Mutational analysis of a minibinder against a phage head-tail adaptor

Target, the phage head-tail adaptor from Rhodococcus rhodnii: MTSWFEREVEATLHRRVVGEQRDDRGRAVTSFVDERIRVWAYYLAEIAVDLGGHVGRVRFDGTIYPATSTGVRVRDEITVPQGRFRVEHITDWDNNPLWRPGLADAKLRKVDG

Starting design, an 83-residue minibinder: GNYFSKEEQALLKVMAKVYKILAKAYKGKGKEGEEEVQKIAIRLFIKAQHNPEVFKQLEKIIKEAEKNDPEKIAKLLLEILKQ

The predicted pose of the binder on its target:
Amino acid sequence: MTSWFEREVEATLHRRVVGEQRDDRGRAVTSFVDERIRVWAYYLAEIAVDLGGHVGRVRFDGTIYPATSTGVRVRDEITVPQGRFRVEHITDWDNNPLWRPGLADAKLRKVDG
Amino acid sequence: GNYFSKEEQALLKVMAKVYKILAKAYKGKGKEGEEEVQKIAIRLFIKAQHNPEVFKQLEKIIKEAEKNDPEKIAKLLLEILKQ
């Protein structure tokens, strides 16, 4: 399976939404709303990322690069041709004084289903 | 704040220079030129994150930028995207 894709690619964002309905314990029910998005690239390979501080190195199954304007958040899911993945961590590349690319970097873990 | 490693900080510094060079090369091409500059810069940034040779090529090219026409440097940058 190809591990790197260098062109703009269509994917499905499963945007996590907190609904108005409540479960038996009064917690809001969450669901997913699907949206077709374009991403700059994605890379599917086992990677280890140093998150710094206490956290140390964490393993992920890949990374995907959506525009920051897409508003991808942790716990959203994304489907690409190779499968469905949960967003576990996001690096905001705009958060620096030098250059604002409008680019997010979302670390993925495979969702088996 | 966001924590960036030394390697990530170095890439951001290189990309800031790459962006400025591209902006000069595309000066006077309006909104379409600005969008093209951003597109090229983003693609180079992603490629350099996953390919150390691309990062080294970018560093080399930007050192030559002071001696060369921005349009010439932009052509070299575009050749990297084709690799």

The site was rich in aromatic residues. Target strands supplied Trp40, Tyr43 and Tyr65, while loops supplied Trp93, Leu98, Trp99, Pro101 and Leu103. Helix 1 of the binder lay against Trp93, Leu98 and Trp99, and helix 2 reached from Trp40 and Pro101 to Tyr43 and Tyr65. All structures and binding effects here were model predictions, and experiments might show otherwise.

Each candidate was made from the running best, initially the starting design, and its mutations were carried forward only if it replaced that design. Mutations always refer to the binder.

(1) The first candidate combined p.Leu12Tyr and p.His50Ala. Leu12, in helix 1, had packed against target Trp93 and Asn96, and His50, in helix 2, had touched target Tyr43 and hydrogen-bonded to Tyr65. When both were introduced, the predicted complex was much weaker. Tyr12 kept its neighbors and added hydrogen bonds to Asn96 and the Trp99 backbone, whereas Ala50 made no lasting contact. Losing the histidine's hold on two tyrosines was a plausible cause, although neither mutation was tested alone.

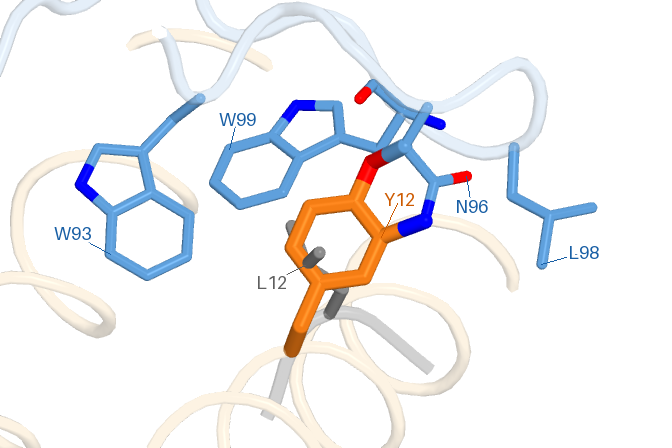
The p.Leu12Tyr mutation (old side chain gray, new one orange) beside target Trp93, Asn96, Leu98 and Trp99 (blue). These views use one predicted model apiece and draw its polar contacts as dashes; the discussion ignores those that don't recur across predictions.

(2) The mutation p.Gln49Lys altered a helix 2 residue that lay against target Tyr65 and Trp93. After this change, the binder showed a predicted gain in affinity and became the running best. Lys49 kept both contacts, hydrogen-bonded to Tyr65 and formed a salt bridge with target Asp105. Its long stem and charged tip probably suited an aromatic patch with an acid at its edge, despite the like charge of target Lys107 nearby.

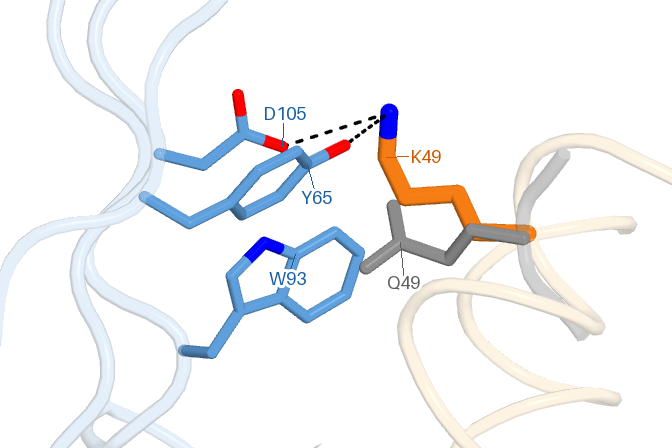
The p.Gln49Lys mutation with target Tyr65, Trp93 and Asp105.

(3) Lys39, in helix 2, rested on target Trp40 and was replaced through p.Lys39Arg. With this mutation, the modelled complex seemed just as tightly bound, and the lysine stayed. Arg39 lay on the same ring and found no new partner, so the two long, basic side chains appeared interchangeable in this setting.

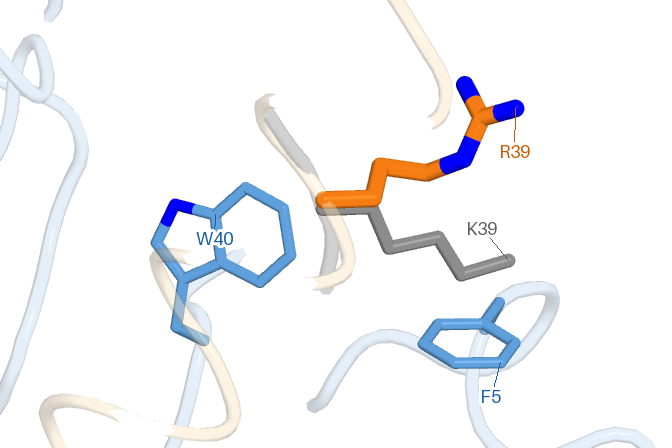
The p.Lys39Arg mutation with target Phe5 and Trp40.

(4) The next candidate carried p.Arg43Leu in helix 2, where the arginine only grazed target Glu6 and Glu8. When it was introduced, the predicted complex was tighter, and Leu43 joined Lys49 in the running best. The leucine packed against target Glu8 and Trp40. Binder Lys39 also gained a salt bridge with that glutamate, and binder Ile46 reached target Phe5. A compact hydrophobic group probably fitted beside the tryptophan better than a flexible, charged one.

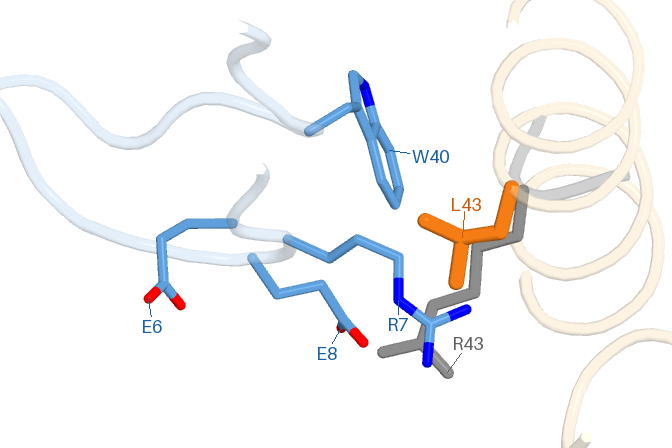
The p.Arg43Leu mutation with target Glu6, Arg7, Glu8 and Trp40.

(5) The mutation p.Leu12Ile reshaped the helix 1 side chain touching target Trp93 and Asn96. After the exchange, the binder showed predicted parity in affinity with the running best, which was retained. Ile12 kept both contacts and also reached target Leu98, suggesting that this surface accepted either branching pattern.

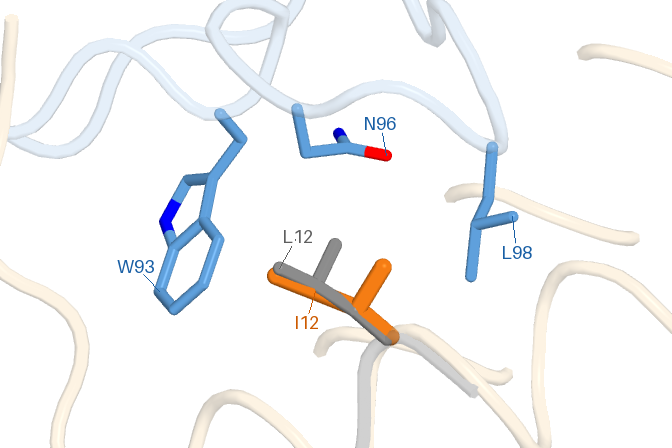
The p.Leu12Ile mutation with target Trp93, Asn96 and Leu98.

(6) Lys13, in helix 1, leaned on target Leu98 and was changed by p.Lys13Arg. With arginine there, the computed complex seemed about as tightly bound, so the mutation was not kept. Arg13 touched only the same leucine, presumably through the hydrocarbon stem that both residues share.

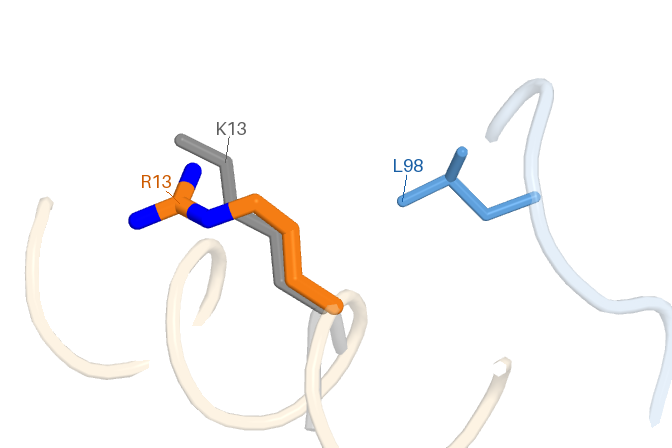
The p.Lys13Arg mutation with target Leu98.

(7) The mutation p.Lys49Gln restored the original residue in place of the lysine that engaged target Tyr65, Trp93 and Asp105. When it was introduced, the predicted complex was weaker, and Lys49 stayed. Gln49 held only Trp93, while binder Tyr3 lost contact with target Asp50, Leu51 and Gly52. The preference for lysine thus persisted alongside Leu43, consistent with a benefit from its charge and reach.

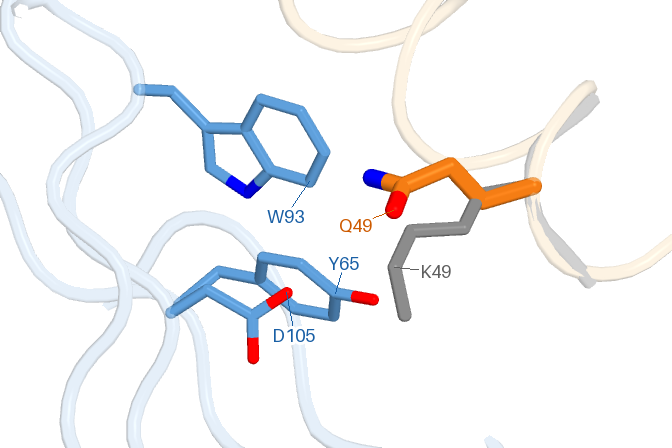
The p.Lys49Gln mutation with target Tyr65, Trp93 and Asp105.

(8) This candidate paired p.Glu8Ala with p.Leu81Tyr. Binder Glu8, in helix 1, had touched target Trp93, and the backbone of Leu81, in helix 4, had hydrogen-bonded to target Arg7. After both changes, predicted affinity was on a par with the running best, and neither was adopted. Ala8 still touched Trp93, but Tyr81 had no persistent partner. Unless the effects cancelled, neither the binder's carboxylate nor that hydrogen bond contributed much.

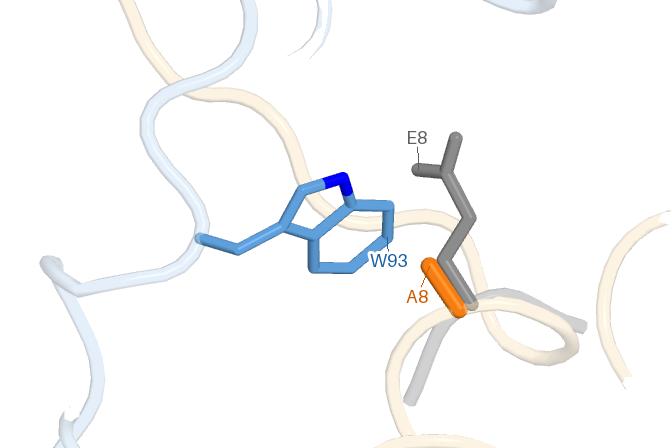
The p.Glu8Ala mutation with target Trp93.

(9) The mutations p.Glu8Val and p.Lys39Met were made together. Binder Glu8 had contacted target Trp93, while Lys39 had rested on target Trp40 and formed a salt bridge with target Glu8. With this pair, the modelled complex seemed far more loosely bound. Val8 still met Trp93, and Met39 packed against target Arg7 and Trp40, but the salt bridge was gone and the binder shifted on the target. The lost charge or valine's poor fit to a helix could have been responsible.

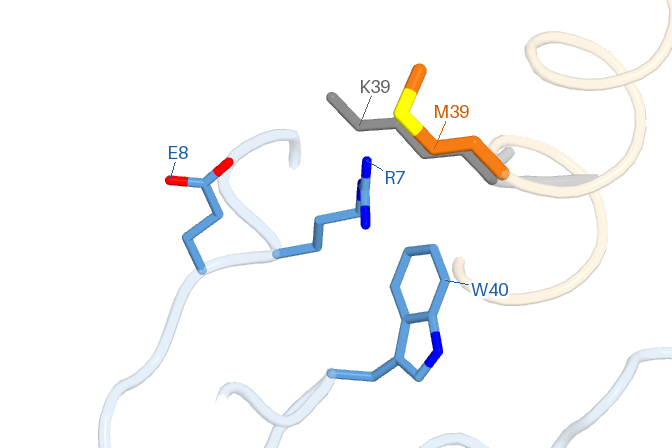
The p.Lys39Met mutation with target Arg7, Glu8 and Trp40.

(10) The mutation p.Ala23Leu enlarged a helix 1 residue that had no regular contact with the target. When it was introduced, the predicted complex was essentially no different, and alanine was retained. Leu23 did not engage the target either, so the added bulk probably lay outside the interface.

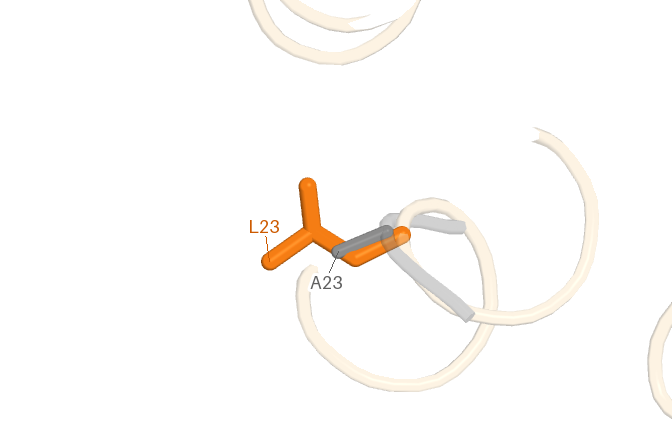
The p.Ala23Leu mutation, with no target residue close enough to be drawn.

(11) The mutation p.Leu81Gly removed the side chain of the helix 4 residue whose backbone bonded to target Arg7. After this change, the binder showed a predicted loss in affinity relative to the running best. Gly81 made no stable contact, and the salt bridge from binder Lys39 moved from target Glu8 to Glu6. Candidate 8 had lost the Arg7 bond without penalty, so a likelier explanation was that glycine loosened the binder's own helix or packing.

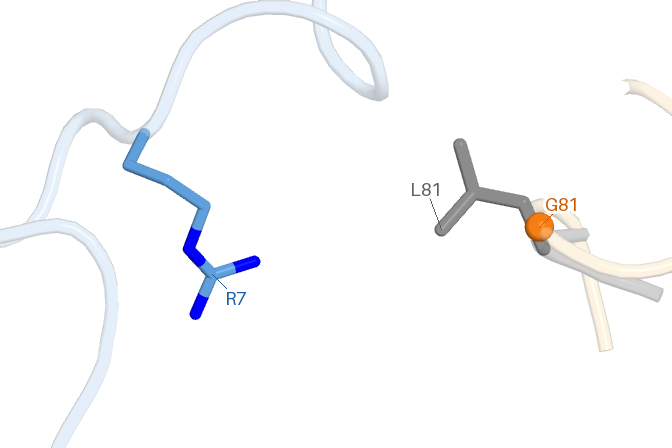
The p.Leu81Gly mutation with target Arg7.

(12) This candidate combined p.Tyr19Phe and p.Phe45Leu. Tyr19, in helix 1, had lain against target Trp99, and Phe45, in helix 2, against target Trp93, Trp99 and Leu103. With both mutations, the computed complex seemed as tightly bound as before, and the running best stood. Phe19 stayed on Trp99, while Leu45 kept both tryptophans but no longer reached Leu103. Hydrophobic cover of the two rings may have mattered more than the exact side chains providing it.

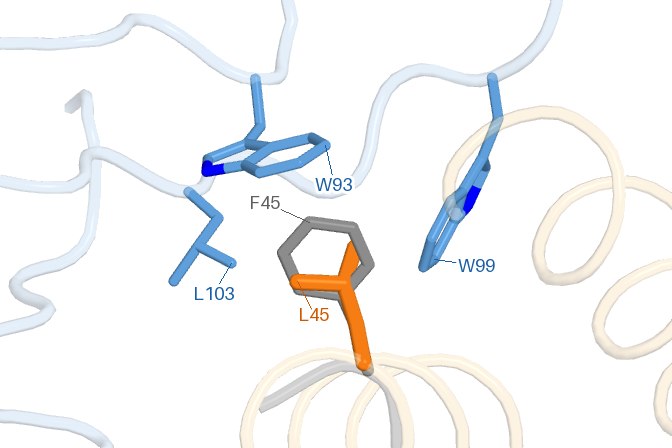
The p.Phe45Leu mutation with target Trp93, Trp99 and Leu103.

(13) Ile42, in helix 2, sat among target Trp40, Pro101 and Leu103 and was replaced through p.Ile42Met. When this was introduced, the predicted complex was much weaker. Met42 lost Pro101, binder Leu43 and Ile46 both lost Trp40, and binder Lys49 stopped packing against Tyr65. The branched isoleucine probably seated helix 2 in a way that a longer, more flexible chain could not.

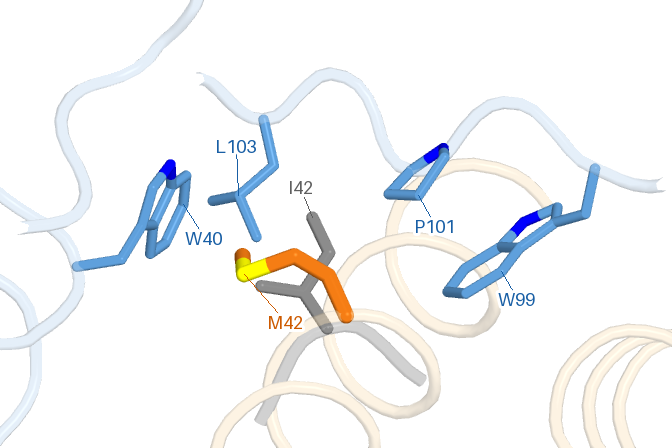
The p.Ile42Met mutation with target Trp40, Trp99, Pro101 and Leu103.

(14) The mutation p.Leu43Lys placed a charge where leucine had packed against target Glu8 and Trp40. After this change, the binder was predicted to lose affinity relative to the running best. Lys43 touched only Trp40, and binder Lys39 lost its salt bridge with target Glu8. As with the original arginine, a long basic residue seemed to suit this position less well than leucine, despite the nearby acids.

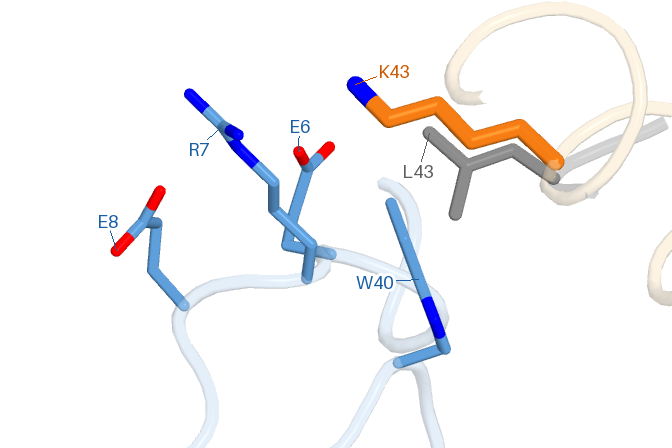
The p.Leu43Lys mutation with target Glu6, Arg7, Glu8 and Trp40.

(15) The mutations p.Tyr19His and p.Lys39Arg were tested together. Tyr19 had packed against target Trp99, and Lys39 had touched target Trp40 and paired with target Glu8. With both, the modelled complex seemed more tightly bound and became the running best. His19 added a hydrogen bond to Trp99, while Arg39 kept the lysine's interactions and also packed against the glutamate. Binder Tyr3 moved to target Thr91, Asn95 and the Asp92 backbone. Arg39 alone had been neutral in candidate 3, but that preceded Leu43, so the gain could not be assigned to either mutation.

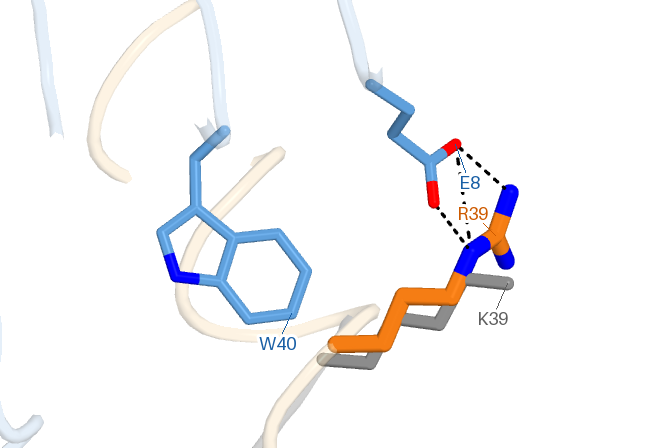
The p.Lys39Arg mutation with target Glu8 and Trp40.

(16) The mutation p.Leu43Thr shortened a side chain that now contacted target Arg7, Glu8 and Trp40. When it was introduced, the predicted complex was weaker. Thr43 merely brushed target Trp4, the binder shifted, and its Tyr3 lost the contacts around target Asp92. Threonine was probably too small and polar to fill the space beside Trp40.

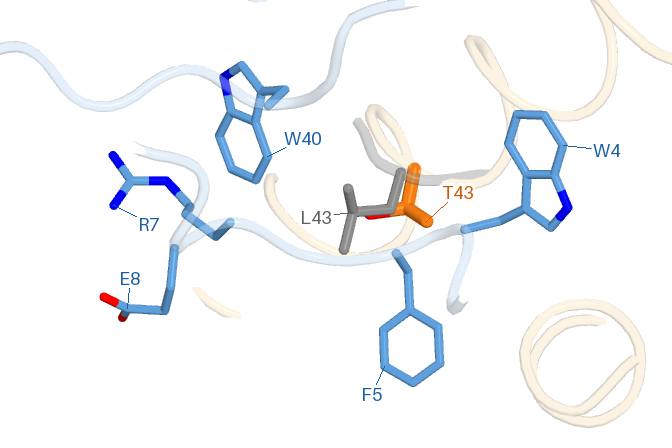
The p.Leu43Thr mutation with target Trp4, Phe5, Arg7, Glu8 and Trp40.

(17) This candidate carried p.Glu8Leu and p.Arg39Pro. Binder Glu8 had touched target Trp93, and Arg39 had lain on target Trp40 while forming a salt bridge with target Glu8. After both changes, the binder showed a large predicted loss in affinity. Leu8 and Pro39 each kept their tryptophan, but the salt bridge disappeared, as did the Tyr3 contacts around target Asp92. Proline may also have strained helix 2, although its effect was not separated from that of Leu8.

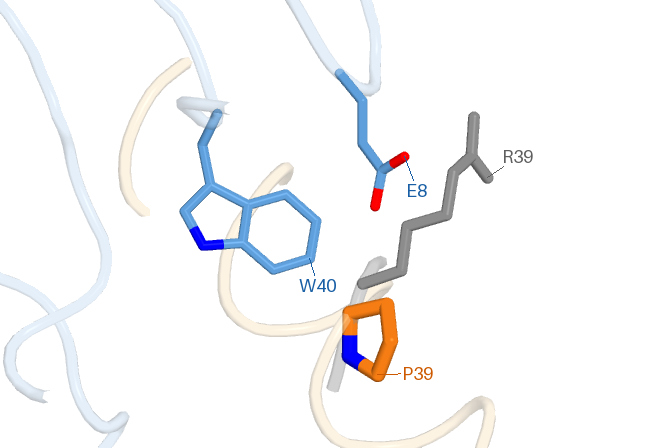
The p.Arg39Pro mutation with target Glu8 and Trp40.

(18) The mutations p.Phe4Tyr and p.Ile42Lys were combined. Phe4, in the binder's N-terminal loop, had contacted target Thr91, Trp93 and Asn95, and Ile42 had contacted target Trp40, Pro101 and Leu103. With this pair, the computed complex seemed more loosely bound. Tyr4 added hydrogen bonds to the target backbone at Asp92 and Asn95, but its neighbor Tyr3 lost its hold there, and Lys42 lost Leu103. A charge in the hydrophobic pocket was a plausible cost, though the loop rearrangement could also have contributed.

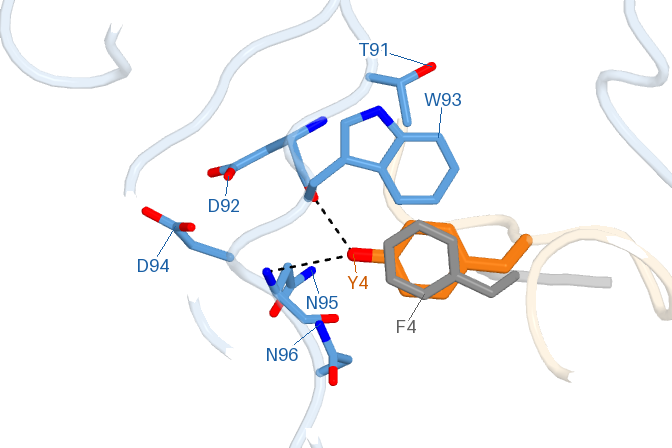
The p.Phe4Tyr mutation with target Thr91, Asp92, Trp93, Asn95 and Asn96.

(19) This candidate paired p.Lys13Trp with p.Phe45Tyr. Lys13 had touched target Leu98, and Phe45 had packed against target Trp93, Trp99 and Leu103. When both were introduced, the predicted complex was weaker. Trp13 found no additional partner, Tyr45 kept its packing and hydrogen-bonded to Trp93, and binder Tyr3 swung back to target Asp50, Leu51 and Gly52. The local contacts did not explain the loss, and neither mutation was examined alone.

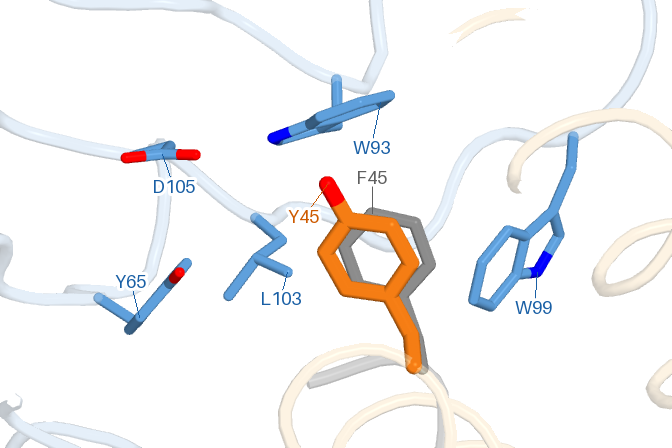
The p.Phe45Tyr mutation with target Tyr65, Trp93, Trp99, Leu103 and Asp105.

Candidate 15 was the best design overall, carrying p.Tyr19His, p.Lys39Arg, p.Arg43Leu and p.Gln49Lys. It was predicted to bind far better than the starting design, with a confidently modelled interface.

Final design: GNYFSKEEQALLKVMAKVHKILAKAYKGKGKEGEEEVQRIAILLFIKAKHNPEVFKQLEKIIKEAEKNDPEKIAKLLLEILKQ

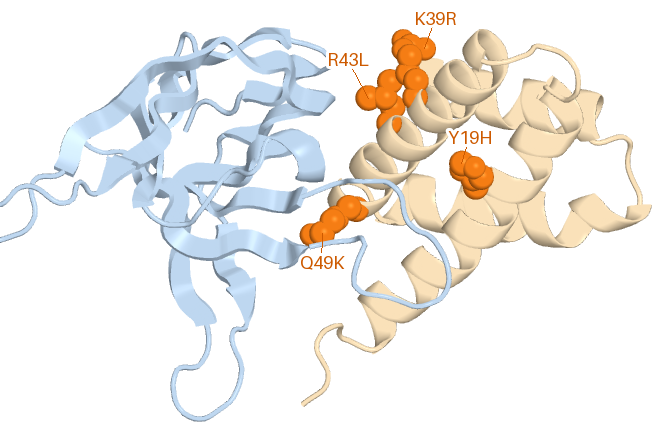
The whole final complex, with the target in pale blue, the binder in pale orange and the side chains that differ from the start as orange spheres.

The predictions favored a hydrophobic center on binder helix 2. Position 42 suited isoleucine, set among target Trp40, Pro101 and Leu103, and position 43 suited leucine over arginine, lysine or threonine. Phe45 covered target Trp93 and Trp99, with leucine tolerated in a paired change, and Ile46 packed against target Phe5, Trp40 and Tyr65. From helix 1, leucine or isoleucine at position 12 and a ring at position 19, histidine in the best design, met the target's tryptophan-bearing loop.

Around this center, the models favored a basic residue at binder position 39 facing target Glu8, and His50 beside target Tyr43 and Tyr65, although the evidence for both came from paired mutations. Lysine was preferred to glutamine at position 49, even though its only steady contact in the final model was target Trp93. Conservative changes at positions 12 and 13, and added bulk at 23, offered no predicted gain. The predictions argued against methionine at 42, basic or small polar residues at 43 and glycine at 81, and less directly against lysine at 42, methionine or proline at 39 and alanine at 50.